# Substitutions in a minibinder against a DUF4440 domain-containing protein

A phenylalanine projects from a helix at the binding site of the target, a DUF4440 domain-containing protein from Pseudonocardiaceae. The binder is a helical minibinder of 80 residues. All structures and effects described here come from computation, not experiment.

Target sequence: MLVIAGCDEMPDRDGHDSDVQAPTSSELTTRTEQNDRAAVIEAYDRFWARTHEVPHEPESEWEESMAQVAVDPQLSTTLQGMRFQHEDGVTSYGHVRSRVSEVEIDADEAVVVDCQDASESGQADLDTGERKTVGVERNPIRARMERDTGDGRWKVAEITYPGGEC

Starting binder: DEELIKELKELLKEYFKLKDKGEDSPETQELKAKIQNILQKLARSGQLEEIIKELMKNPEHKDEIIQIVSEVFMVGNPVV

Predicted starting complex, target first:
């Protein structure tokens, strides 16, 4: 039995017993896919958490903060919304909760399908804290995710609203 | 993008017409979803702030426009 990787190999000796050097392809694939799914879901959830936290930070820090969880076009879209909200005298309160039903991963891209519960969140007056709105309990969301190969982090690249029920 | 803005205005006109009649039907909700997706596209092209300011000049539906825009931009901050 010969180990191909990390061992000296003499071509005239067949590696007929090299079957125990590493986990099987199936085991490695399953473990990697589970880790990737968890990382994608965590990044998706972190994006939403940050959308409720970042508007309370100084505006000069918003782009750097959101760039940790989003990439364009979603990064620019979210920043525009935060600026509009702030100029209109409103801010976010509460939190959202995800109910992810699908995660499809293909290399450094992924798609998340979520039936988000926003019923414990909404908009409030920036100065007084008076709550103006309350989120819906079931909001269909589709998110395209990208993994930044530079830091290995998954980030939200695009949100769309399918409409309908979930 | 001129086509998207034209479509947005037509969809908003139809949406508010139904809402003024008190209709909260599946058709009304489908119009809302279309409006939200167009607003996302306009944000990507950098035209959103200008268009929203124009729409906000009409006080009749100002609060509802704020609501729809807020749902889009505070992603996952759907209407409350």
């Amino acid at each position: 039995m010969l180990v191909i990787a990390g061992c000296d190999e003499m071509p005239d000796r067949d590696g007929h017993d090299s079957d125990v050097q590493a986990p099987t392809s199936s085991e490695l694939t399953t473990r990697t896919e589970q880790n990737d799914r968890a990382a994608v879901i965590e990044a998706y959830d972190r994006f939403w958490a940050r959308t409720h936290e970042v508007p309370h930070e100084p505006e000069s820090e918003w782009e750097e903060s959101m760039a940790q969880v989003a990439v364009d076009p979603q990064l620019s879209t979210t920043l525009q919304g935060m600026r509009f909200q702030h100029e209109d005298g409103v801010t976010s309160y509460g939190h959202v909760r995800s109910r992810v039903s699908e995660v499809e991963i293909d290399a450094d891209e992924a798609v998340v399908v979520d039936c988000q519960d926003a019923s414990e969140s909404g908009q409030a007056d920036l100065d007084t804290g008076e709550r103006k709105t309350v989120g819906v309990e079931r909001n269909p969301i589709r998110a395209r995710m990208e993994r930044d190969t530079g830091d290995g982090r998954w980030k939200v690249a695009e949100i769309t609203y399918p409409g309908g029920e979930c | 993008d001129e086509e998207l803005i034209k479509e947005l205005k037509e969809l908003l006109k139809e949406y508010f017409k139904l809402k003024d009649k008190g209709e909260d039907s599946p058709e009304t909700q489908e119009l809302k979803a279309k409006i939200q997706n167009i607003l996302q596209k306009l944000a990507r092209s950098g035209q959103l702030e200008e268009i929203i300011k124009e729409l906000m000049k009409n006080p009749e539906h100002k609060d509802e426009i704020i609501q729809i825009v807020s749902e889009v931009f505070m992603v996952g901050n759907p209407v409350v």

That phenylalanine, target Phe84, initially meets binder Ile52 and Val69. The binder's second helix lies against target Pro73, Thr77 and the stretch from Glu158 to Tyr161. Each candidate is made from, and compared with, the best design so far, called the working design.

## p.Glu49Lys/p.Ser70Leu/p.Gly76Val

One would expect the p.Glu49Lys/p.Ser70Leu/p.Gly76Val candidate to bind about as tightly as the starting design. Lys49 removes a negative charge near target Glu87. Leu70 trades a hydrogen bond to target Gln123 for packing against Phe84, Gln85 and Gln123, and binder Val76 also reaches Gln123. The binder shifts, gaining a backbone hydrogen bond to target Val136 but losing those to Gln80 and Tyr161. Gains and losses may cancel, and nothing is kept.

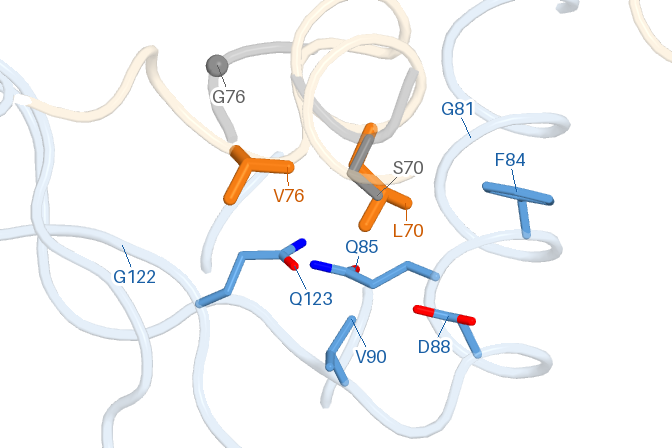
Binder p.Gly76Val and p.Ser70Leu near target Phe84, Gln85 and Gln123, with the earlier binder superimposed, old side chains gray, new ones orange and target residues blue. The close-ups each come from a single predicted structure, whose polar contacts are dashed; some don't hold up in repeat predictions, and the text doesn't count them.

## p.Ile66Tyr

The binder bearing p.Ile66Tyr is predicted to perform much like the working design. Isoleucine rests against target Asp88, while the larger tyrosine also reaches Phe84 and Val90. Binder Ser70 loses its packing against target Gln123, which may offset the added surface. Ile66 stays.

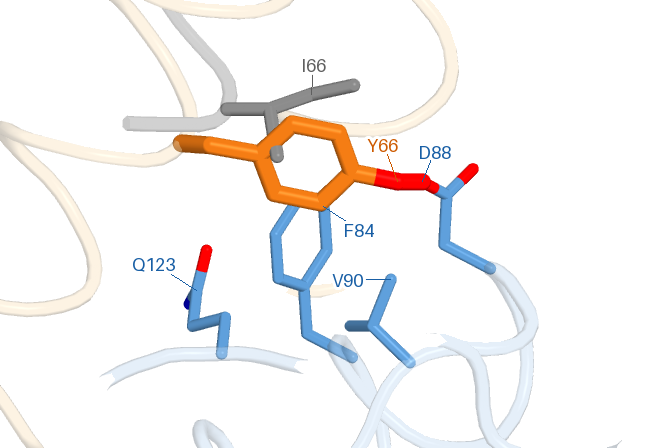
Binder p.Ile66Tyr beside target Phe84, Asp88, Val90 and Gln123.

## p.Val69Gly/p.Asn77His/p.Val79Ile

Carrying p.Val69Gly/p.Asn77His/p.Val79Ile, the binder forms a weaker predicted interaction than the working design. It cannot be placed reliably, so its new contacts are unknown. Binder Asn77 and Val79 make little contact beforehand, whereas Val69 lies against target Phe84. Glycine removes that side chain and tends to destabilize helices, making it a plausible but unproven cause. The candidate is dropped.

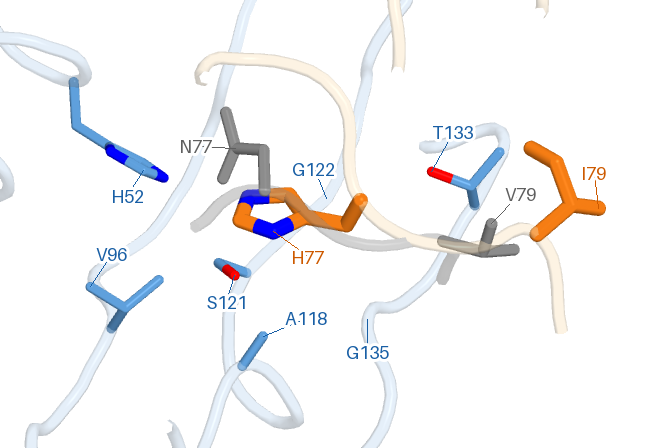
Binder p.Asn77His and p.Val79Ile with target His52, Val96 and Thr133.

## p.Ser70Tyr

Following p.Ser70Tyr, predicted binding is essentially unaltered. Serine hydrogen-bonds to target Gln123. Tyrosine bonds to target Asp88 instead and spreads its ring across Phe84, Val90 and Gln123. As in the leucine-containing candidate, extra bulk here brings no evident advantage, and Ser70 stays.

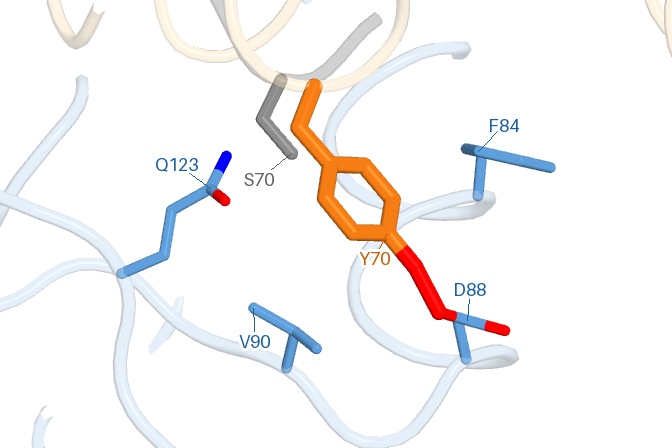
Binder p.Ser70Tyr among target Phe84, Asp88, Val90 and Gln123.

## p.Leu31Val/p.Glu71Gln/p.Val75Pro

In the p.Leu31Val/p.Glu71Gln/p.Val75Pro candidate, modelled binding is stronger than in the working design. Val75 only grazes target Trp48 and Thr51, whereas proline settles against Trp48 and His52. The binder shifts, bringing its Ile66 onto target Phe84. Binder position 31 makes no lasting contact, and position 71 remains peripheral. Proline suits aromatic surfaces and stiffens loops, which may explain the gain, although its effect is not isolated. All three substitutions are carried forward.

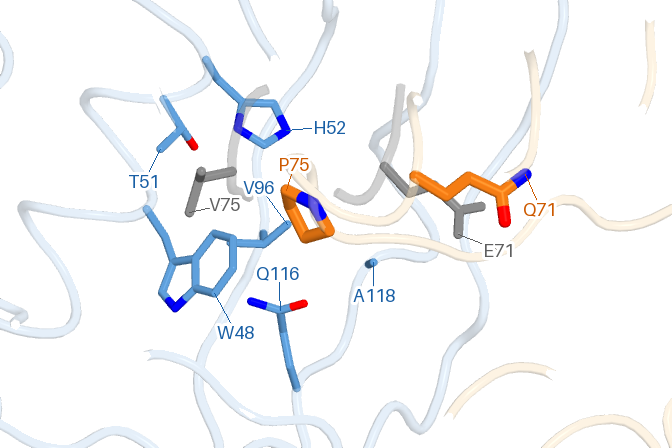
Binder p.Val75Pro and p.Glu71Gln with target Trp48, Thr51 and His52, the earlier binder superimposed.

## p.Gln29Leu/p.Glu30Lys/p.Val79Ala

One would expect p.Gln29Leu/p.Glu30Lys/p.Val79Ala to leave binding about as tight as in the working design. Binder position 29 has no stable partner, and either residue at 30 only brushes target Gly164. Ala79 loses valine's backbone hydrogen bond to target Val134 and its packing against Val136. Binder Pro78 takes over the latter contact, perhaps compensating. The substitutions are not retained.

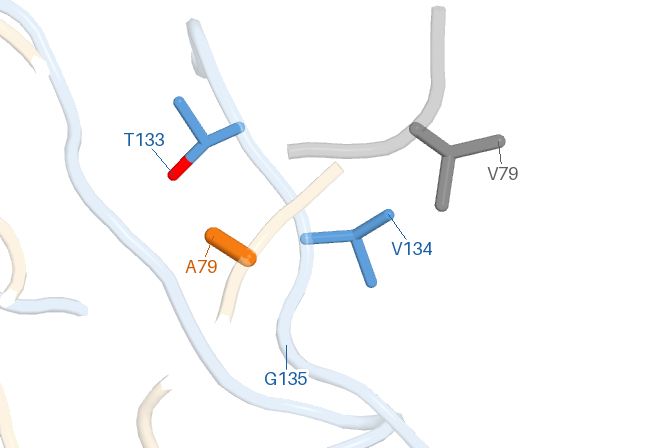
Binder p.Val79Ala beside target Thr133, Val134 and Gly135, the earlier binder superimposed.

## p.Ala43Met/p.Leu48Phe/p.Ile66Lys

The binder bearing p.Ala43Met/p.Leu48Phe/p.Ile66Lys is predicted to outperform the working design by a wide margin. Met43 keeps the backbone hydrogen bond to target Gln80 and adds packing against Thr77 and Gln80. Binder Phe48 engages target Phe84, whereas leucine hardly reaches the target. Lys66 gives up contact with target Phe84 but forms a salt bridge with Asp88. Fuller nonpolar packing and charge pairing probably contribute, though their shares cannot be separated. All three enter the working design.

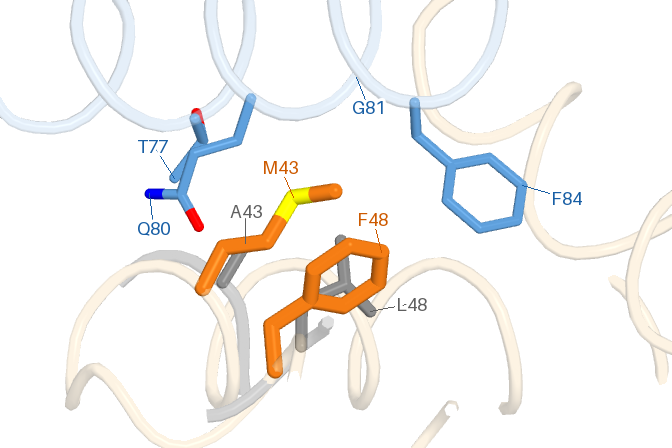
Binder p.Ala43Met and p.Leu48Phe with target Thr77, Gln80 and Phe84.

## p.Gln36Trp/p.Asn37Met/p.Pro75Asn

With p.Gln36Trp/p.Asn37Met/p.Pro75Asn, the computed interaction is far weaker than that of the working design. No dependable bound arrangement emerges. Beforehand, binder Gln36 and Asn37 lie against target Tyr161, with Asn37 hydrogen-bonded to its backbone, and binder Pro75 contacts target Trp48, Val96, Gln116 and Ala118. Methionine cannot reproduce that hydrogen bond, and asparagine puts a polar group on a largely nonpolar patch. Either could matter, and the set is discarded.

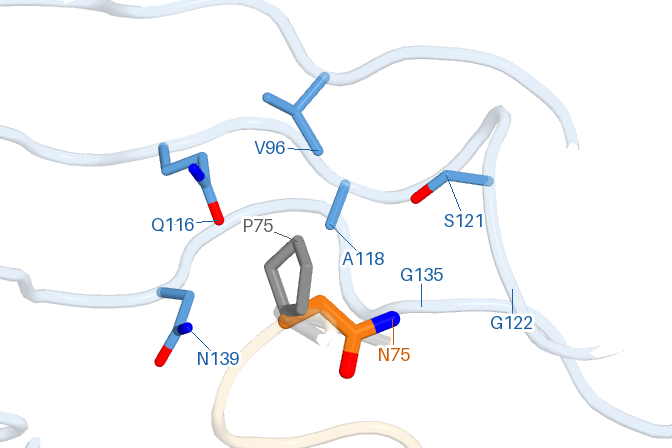
Binder p.Pro75Asn with target Val96, Gln116 and Ala118.

## p.Arg44Gln

Following p.Arg44Gln, predicted binding is enhanced. Arginine touches target Pro73 and forms a salt bridge with Glu158. Glutamine gives up the bridge, keeps Pro73 and adds target Thr77, while binder Pro75 loses target Ala118. A shorter, neutral side chain may fit better here, and exposed salt bridges often contribute little because water competes for both charges. Gln44 is kept.

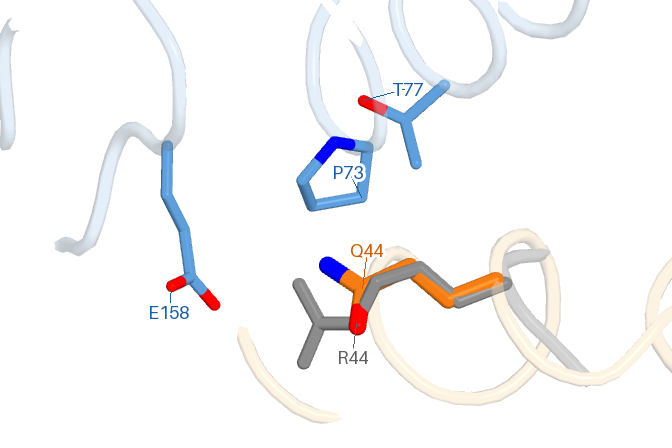
Binder p.Arg44Gln beside target Pro73, Thr77 and Glu158.

## p.Asn77Gln

In the p.Asn77Gln candidate, modelled binding is weaker than in the working design. Asparagine only skims target Val134 and Val136. Glutamine hydrogen-bonds to target Ser121, Thr133 and the Gly135 backbone, and binder Gly76 gains a backbone bond to target Val136. These added contacts do not explain the decline. Asn77 stays.

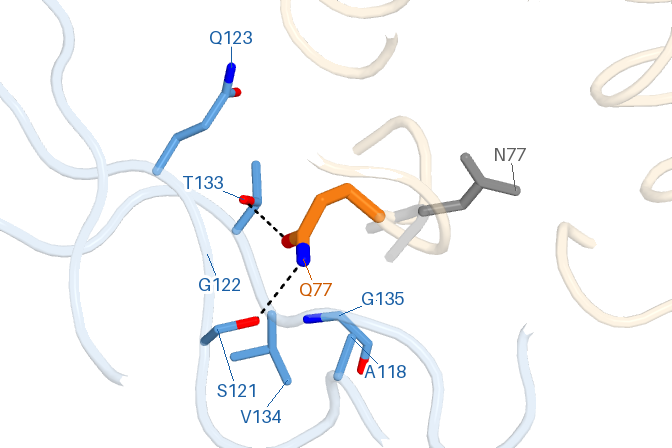
Binder p.Asn77Gln near target Ser121, Thr133 and Gly135.

## p.Glu30Asp/p.Ala33Ile/p.Val79Glu

One would expect the p.Glu30Asp/p.Ala33Ile/p.Val79Glu candidate to bind far more weakly than the working design. The shorter Asp30 loses glutamate's hydrogen bond to the target Gly164 backbone. Binder Ile33 retains target Tyr161 and adds Gly163. Glu79, replacing a marginally engaged valine, pairs with the backbone of target Val134 and lies against Val136. The lost bond, crowding near Tyr161 or a charge beside nonpolar residues could each be responsible. None of the substitutions is kept.

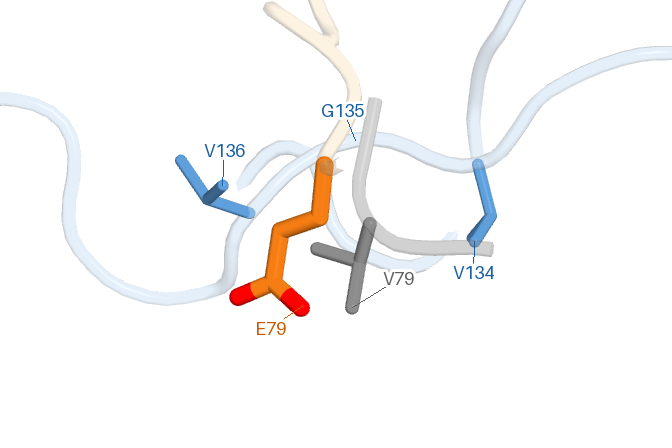
Binder p.Val79Glu alongside target Val134, Gly135 and Val136.

## p.Gln36Trp/p.Met74His/p.Pro78Lys

The binder bearing p.Gln36Trp/p.Met74His/p.Pro78Lys is predicted to perform about like the working design. Trp36 preserves contact with target Tyr161. Where Met74 touches target Ser92 and Gly122, histidine hydrogen-bonds to His52 and Ser92 and meets Gln123. Binder Lys78 adds a backbone bond to target Val134. The tolerance of Trp36 here suggests that its earlier candidate suffers mainly from the changes at 37 or 75. The working design is unchanged.

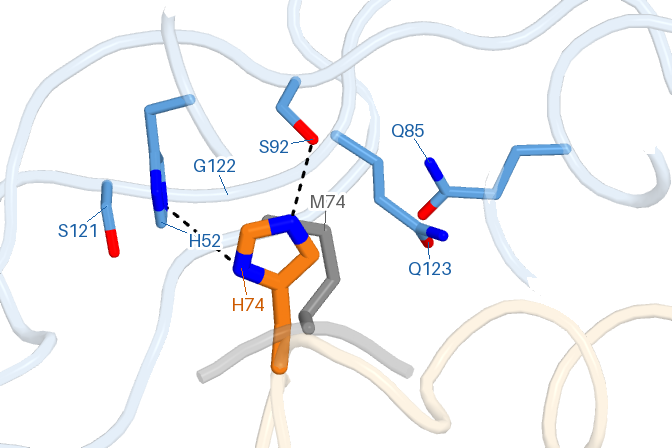
Binder p.Met74His among target His52, Ser92 and Gln123.

## p.Phe73Ala

Carrying p.Phe73Ala, the binder forms a stronger predicted interaction than the working design. Both side chains contact target Gly81. With alanine, binder Ser70 reaches target Phe84 and binder Pro75 reaches target Phe47, although binder Ala33 leaves target Tyr161. A small residue opposite glycine plausibly lets the helices sit closer together. Ala73 is adopted.

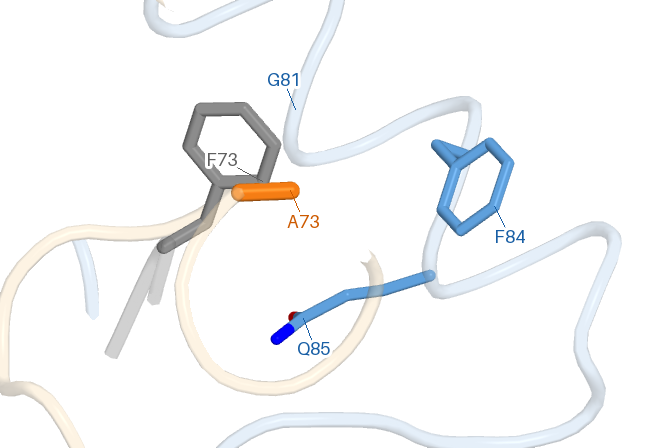
Binder p.Phe73Ala opposite target Gly81, Phe84 and Gln85.

## p.Glu30Pro/p.Gln40Met/p.Pro75Ala

Following p.Glu30Pro/p.Gln40Met/p.Pro75Ala, predicted binding is greatly reduced. Pro30 loses the hydrogen bond to the target Gly164 backbone and may distort the binder's second helix. Met40 touches target Thr77 but forfeits glutamine's bond to the Ile159 backbone. Ala75 still contacts target Phe47 and Trp48, so the lost hydrogen bonds seem the likelier cause, though no substitution is isolated. The candidate is set aside.

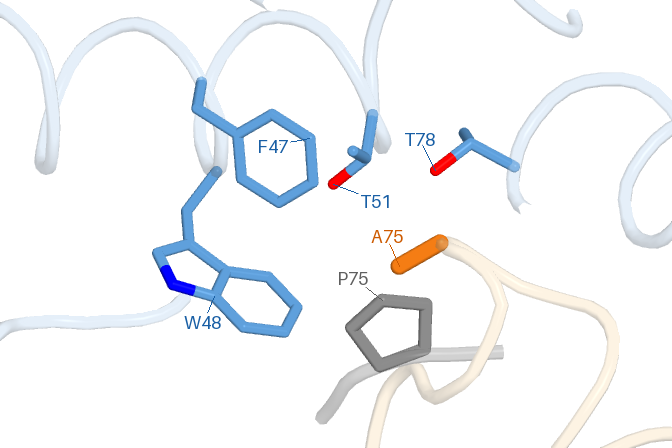
Binder p.Pro75Ala near target Phe47 and Trp48, the earlier binder superimposed.

## p.Asn37Tyr/p.Met43Ser/p.Met74His

In the p.Asn37Tyr/p.Met43Ser/p.Met74His candidate, computed binding is far weaker than in the working design. The binder docks differently. Its residue 37 moves from target Tyr161 to Phe84, Gln85 and Asp88, and its residue 74 moves from target Gly81, Met82 and Gln85 to Val136. Ser43 loses methionine's hold on target Thr77 and Gln80. Because His74 is tolerated in another combination, the changes at 37 and 43 are more suspect. None is carried forward.

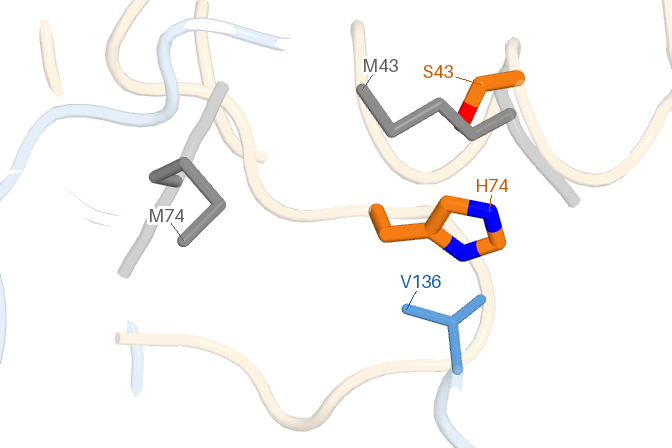
Binder p.Met74His and p.Met43Ser with target Val136, the earlier binder superimposed.

## The resulting design

The best design overall is the p.Phe73Ala candidate, which is predicted to bind far better than the start and has a confidently modelled interface. Its full set of substitutions is p.Leu31Val/p.Ala43Met/p.Arg44Gln/p.Leu48Phe/p.Ile66Lys/p.Glu71Gln/p.Phe73Ala/p.Val75Pro.

Final sequence: DEELIKELKELLKEYFKLKDKGEDSPETQEVKAKIQNILQKLMQSGQFEEIIKELMKNPEHKDEIKQIVSQVAMPGNPVV

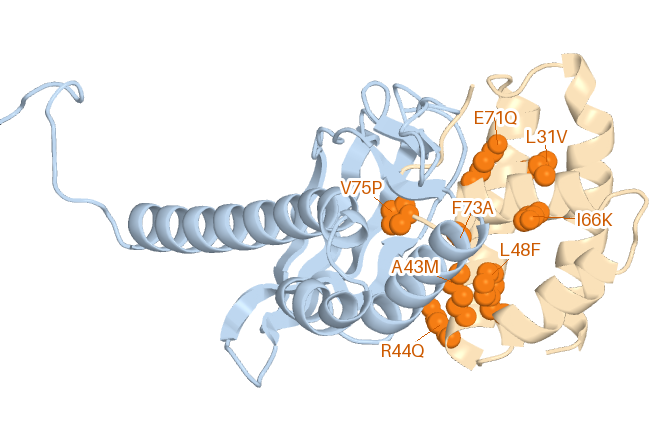
The whole final complex, with the target pale blue, the binder pale orange and side chains that differ from the start as orange spheres.

## What this target wants from a binder

The predictions favor nonpolar side chains around target Phe84, supplied by binder Phe48, Ile52 and Val69, with a positive Lys66 facing target Asp88. Along the same target helix, they favor a small residue at binder position 73 opposite Gly81, methionine at 43 against Thr77 and Gln80, and glutamine over arginine at 44 beside Pro73. In the binder's loop, Met74 covers target Met82 and Gln85, while Pro75 meets target Phe47 and Trp48. Of the adopted substitutions, only those at 44 and 73 are tested alone.

The target backbone at Ile159, Tyr161 and Gly164 appears to need polar partners, provided by binder Gln40, Asn37 and Glu30 respectively. Combinations that replace these side chains while they hold those hydrogen bonds fare much worse. The predictions also disfavor glutamine at binder position 77 and the combination placing glycine at 69, and they give no reward for tyrosine at 66 or 70 despite its wider contacts.